# Changing a nanobody's interface with cytochrome c

The starting design is a 112-residue nanobody that sits against helices and neighbouring loops of a cytochrome c from Gammaproteobacteria.

Target sequence: MGIAAQVCAAEPMPDHSMAERGRYIAQVSGCNDCHTSGYLLNDGNVPTAQWLKGDSFGWRGPWGTTYPPNLRIFVSNMSEDEWVITAKSLKRRPPMPWFNLNAMSEPDLRALYQFIRSLGEPGQPAPAYLPPGEEPKTPYALFP

Starting design: EVQLVESGGGLVQAGGSLRLSCVASGIGDDLDDMAWYRQPPGNERDWVATIINDKTIYADSVKGRFTVSRDNAKNTLYLQMNSLEPEDTATYYCWDRLDQIWGQGTLVTVSS

Numbering is sequential along each chain, not by an antibody scheme. The binder's CDR1 reaches target R92, its CDR2 lies along the target from E82 to L90, and its CDR3 spans the helical surface and nearby loops. Framework residues Y37 and W47 also touch the target. All structures and binding effects here are computed and would need confirming by experiment.

## I52S

Is I52S, in the binder's CDR2, worth making?

Result: Probably not; binding is predicted to fall sharply. The isoleucine rests against target T86, S89 and L90, whereas the serine mutant has no reliably modelled position on the target. A small polar side chain probably covers this patch poorly. The starting design remains the running best.

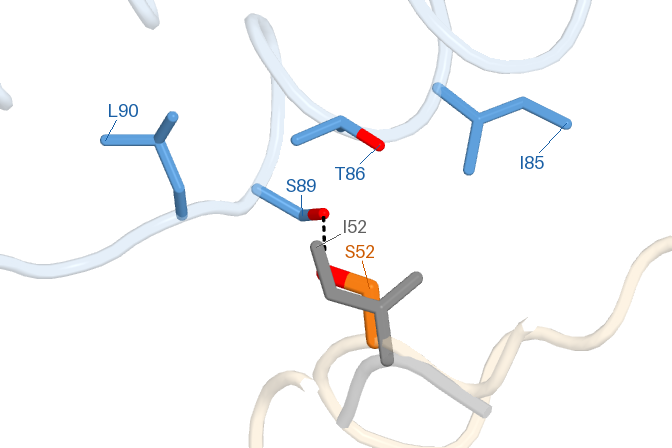
I52S is shown with the old side chain in gray, the new one in orange and target I85, T86, S89 and L90 in blue. The close-ups each come from a single predicted structure, whose polar contacts are dashed; the description keeps to bonds found in a majority of the models.

## T50L

What's the verdict on T50L in CDR2?

Result: Unfavourable, with weaker predicted binding. Threonine hydrogen-bonds to target E82, while leucine only leans against it, probably a poor trade beside a charged group. Binder N53 also gives up its bond to the backbone of target S89, though it gains contact with K91. The change is dropped.

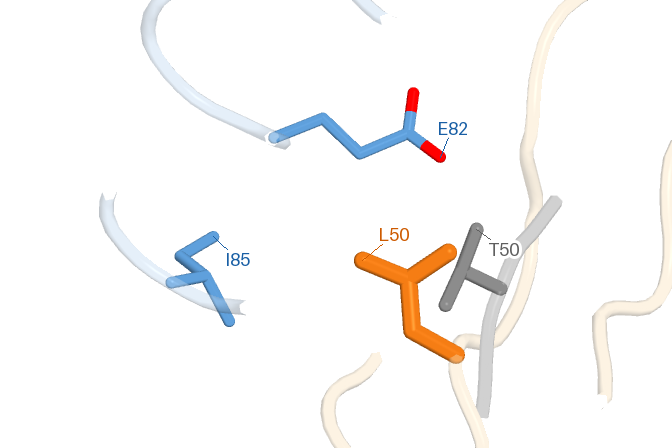
T50L is shown beside target E82 and I85.

## W95E

Would W95E in CDR3 compromise the binder's hold?

Result: Unlikely; the predicted hold stays about the same. Tryptophan lies against target F74 and N77, and glutamate finds no lasting partner. New contacts elsewhere, including a hydrogen bond from binder Q100 to the backbone of target P127, may compensate. The running best keeps W95.

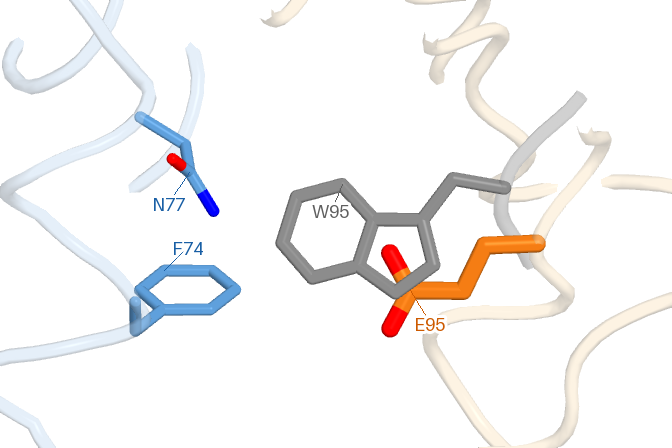
W95E is shown with target F74 and N77.

## I52P

Does I52P in CDR2 weaken the interaction?

Result: Yes, the predicted interaction is far weaker. Isoleucine covers target T86, S89 and L90, but with proline no convincing bound arrangement emerges. Although proline is nonpolar, its ring restricts the backbone and may distort CDR2. The change is set aside.

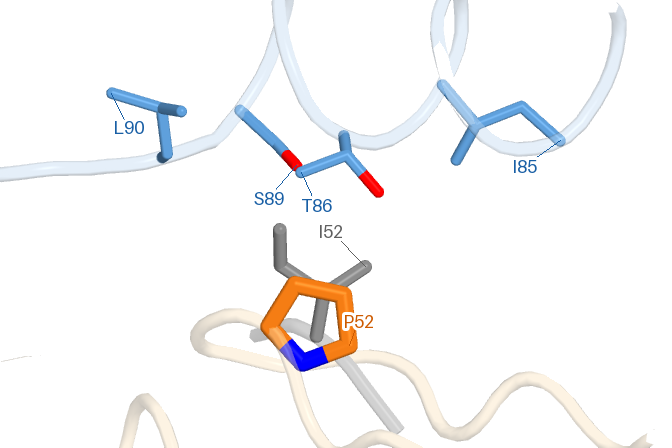
I52P appears beside target I85, T86, S89 and L90.

## L98E

How would you characterise the effect of L98E in CDR3?

Result: Favourable: predicted binding improves. Leucine simply touches target R92 and R93. Glutamate keeps the R92 contact and forms a salt bridge with R93, suggesting that a negative charge suits this basic loop. Binder Q100 also gains a hydrogen bond to the backbone of target N70. This mutant becomes the running best.

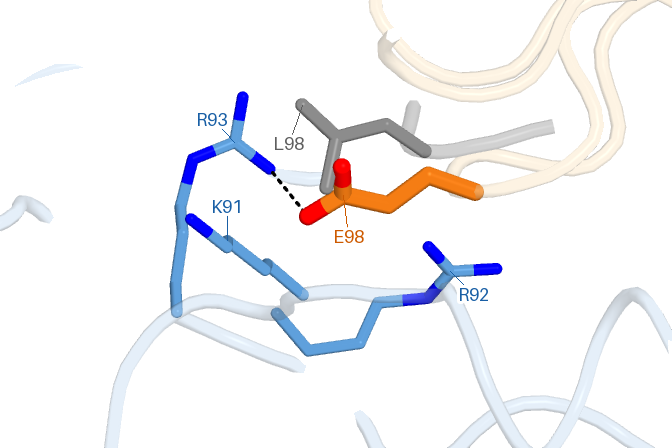
L98E is shown with target K91, R92 and R93.

## I101M

Does I101M in CDR3 affect how the nanobody binds?

Result: It doesn't appear to; computed binding is about the same. Isoleucine touches target A128, whereas methionine makes no persistent contact, and binder W95 loses touch with target N77. These contacts seem to contribute little. I101 stays.

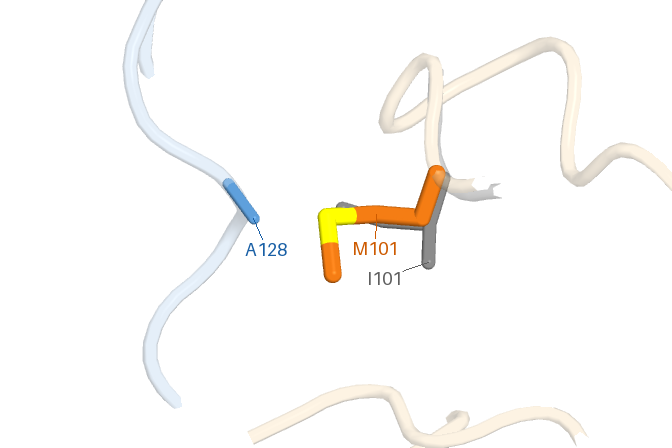
I101M appears next to target A128.

## R97L

Is R97L in CDR3 a worthwhile change?

Result: Probably not; a large loss of binding is predicted. Arginine forms a salt bridge with target E82 and a hydrogen bond with T86. Leucine can supply neither, which may explain why this mutant cannot be placed on the target with any certainty. The change is discarded.

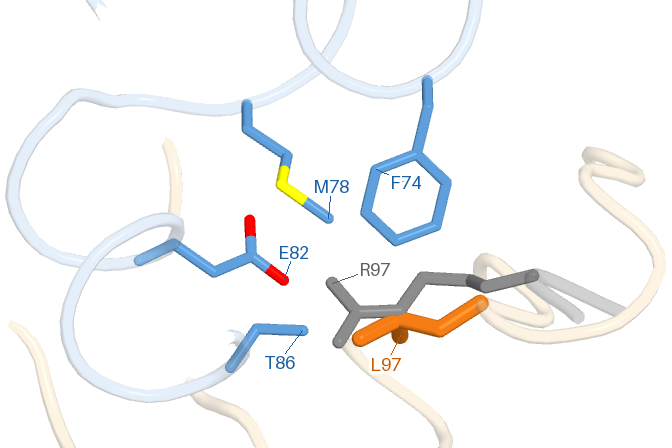
R97L is shown among target F74, M78, E82 and T86.

## R97K

What's the verdict on R97K at the same position?

Result: Unfavourable; binding is predicted to weaken. Lysine keeps the bonds to target E82 and T86 and adds contact with F74 and M78, so its own contacts don't explain the decline. Arginine's broader charged tip may fit better, and binder Q100 does lose its bond to target N70. R97 stays.

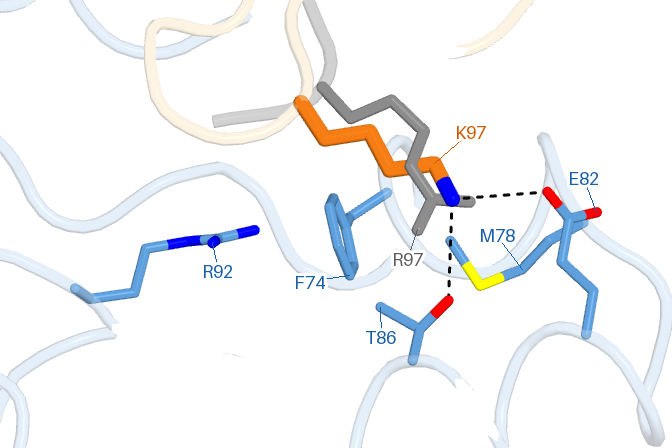
R97K is shown with target F74, M78, E82, T86 and R92.

## R97Y

Would R97Y loosen the binder's hold?

Result: Yes, the predicted hold is much weaker. Tyrosine lies against target F74 and M78 and hydrogen-bonds to E82, but the salt bridge and the T86 bond are gone. Binder Y37 also loses its bond to target N77. Added nonpolar contact apparently cannot replace a well-placed positive charge, and the running best keeps arginine.

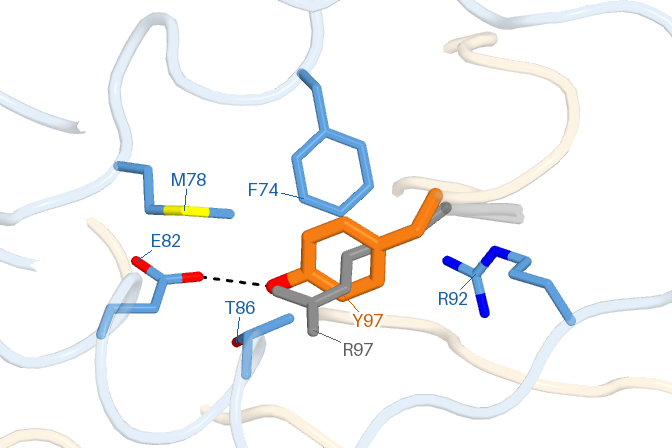
R97Y appears among target F74, M78, E82, T86 and R92.

## I52V

Does I52V in CDR2 weaken the interaction?

Result: No, the interaction is predicted to tighten. Valine still meets target S89 and L90, though here it misses T86, and binder K55 loses a hydrogen bond to target S89. The contacts don't account for the gain; perhaps a shorter side chain that remains branched and nonpolar fits more comfortably. I52V joins L98E in the running best.

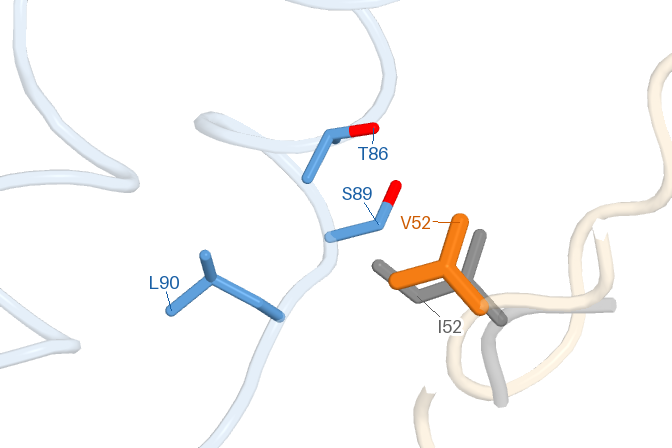
I52V is shown against target T86, S89 and L90.

## N53T

How is the effect of N53T in CDR2 best described?

Result: Neutral: predicted binding is essentially unaltered. In the running best, asparagine only grazes target S89 and K91. Threonine hydrogen-bonds to the S89 backbone and rests on K91. Meanwhile binder D99 trades its contacts with target A128 and Y129 for a salt bridge with R93, so gains and losses may cancel. N53 is retained.

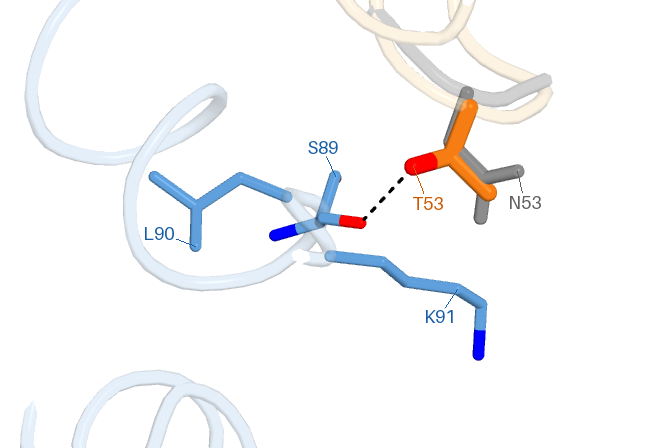
N53T is shown beside target S89, L90 and K91.

## D29Y

Does D29Y in CDR1 make a difference to binding?

Result: Apparently not; predicted binding stays about level. Aspartate has no stable partner on the target. Tyrosine lies against target Y129 and P131 and hydrogen-bonds to the Y129 backbone, while binder D30 gains a salt bridge with target R93. Why these additions bring no benefit is unclear. The change is not carried forward.

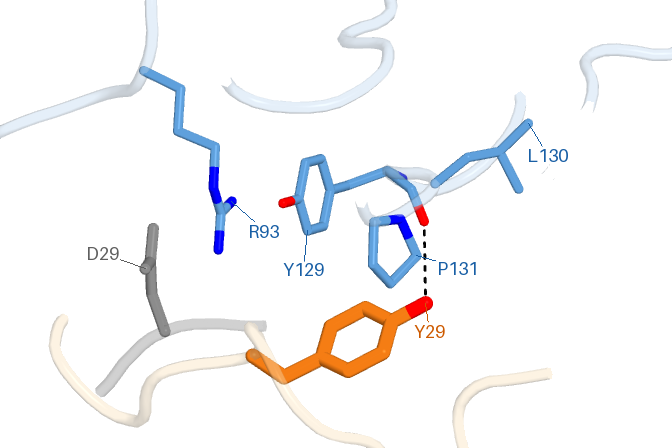
D29Y appears with target R93, Y129, L130 and P131.

## T50Y

Is it worth making T50Y in CDR2?

Result: Probably not; predicted binding drops steeply. Tyrosine presses against target E82 without threonine's hydrogen bond. E82 also loses its hydrogen bond with binder W47 and its salt bridge with binder R97. The bulky ring probably disrupts this polar network, and new contacts at target R93 seem unable to compensate. T50 stays.

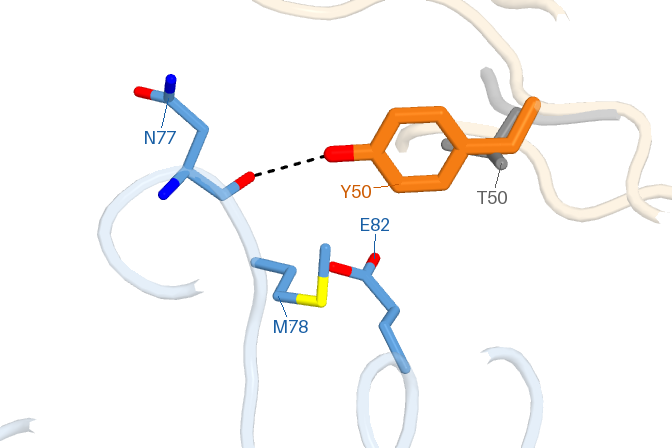
T50Y is shown near target N77, M78 and E82.

## D99Y

What's the verdict on D99Y in CDR3?

Result: Unfavourable, with weaker computed binding. Aspartate touches target A128 and hydrogen-bonds to the backbone of Y129. Tyrosine gives up both and simply rests against Y129, suggesting that a short polar side chain suits this loop better than a large ring. The change is dropped.

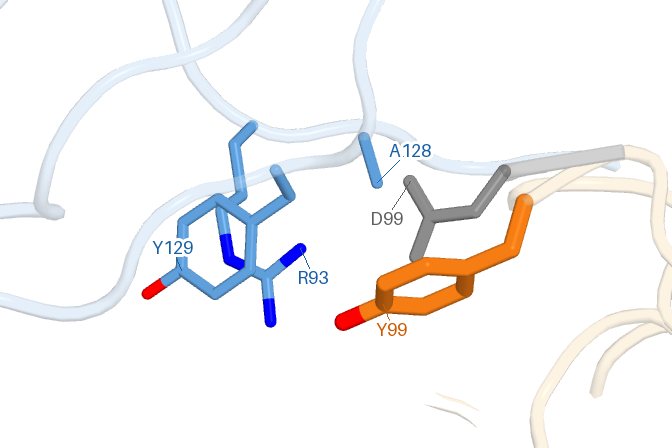
D99Y is shown with target R93, A128 and Y129.

## D99N

Would D99N compromise the binder's hold?

Result: Unlikely; the hold is predicted to tighten. Asparagine preserves aspartate's contacts with target A128 and the Y129 backbone, and a neutral amide may be easier to bury there than a charge. Binder V2 also reaches target A128, and the backbone of binder I27 hydrogen-bonds to target R93, although binder W95 parts from target N77. This mutant becomes the running best.

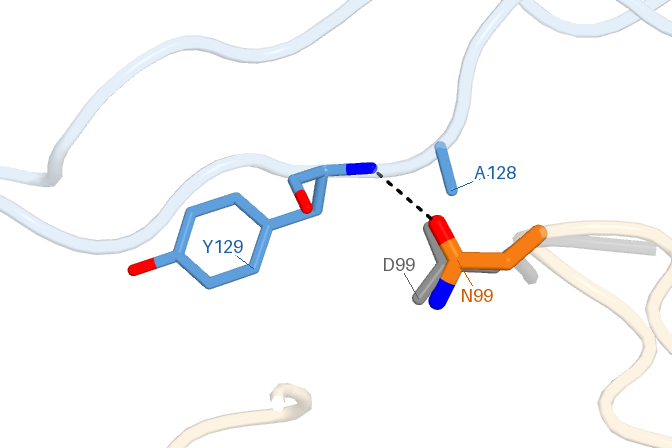
D99N appears beside target A128 and Y129.

## L98E, I52V and D99N together

The best design overall carries L98E, I52V and D99N. It is predicted to bind far better than the starting design, and its interface is modelled with confidence.

Final design: EVQLVESGGGLVQAGGSLRLSCVASGIGDDLDDMAWYRQPPGNERDWVATIVNDKTIYADSVKGRFTVSRDNAKNTLYLQMNSLEPEDTATYYCWDRENQIWGQGTLVTVSS

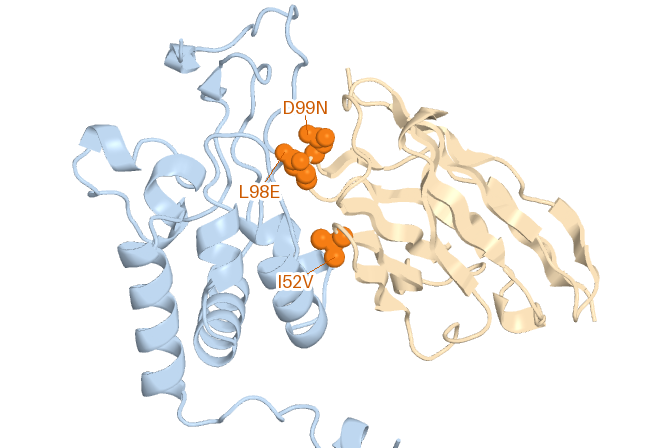
The final complex is shown with the target in pale blue, the binder in pale orange and the changed side chains as orange spheres.

## What does this target want from a binder?

The predictions favour a polar network around target E82, supplied by binder W47, T50 and R97. Position 97 prefers arginine even to lysine, and position 50 prefers small, hydrogen-bonding threonine to leucine or tyrosine.

They also favour compact, branched valine at binder position 52 against target S89 and L90, glutamate at 98 near target R92 and R93, and neutral, polar asparagine at 99 beside the backbone of target Y129. The E98 salt bridge is absent from the final model, so its benefit may reflect general charge matching.

The largest predicted losses come from serine or proline at binder position 52, leucine or tyrosine at 97, and tyrosine at 50. Tyrosine at 99 is also best avoided. The changes tried at 29, 53, 95 and 101 make little predicted difference, even when they add contacts.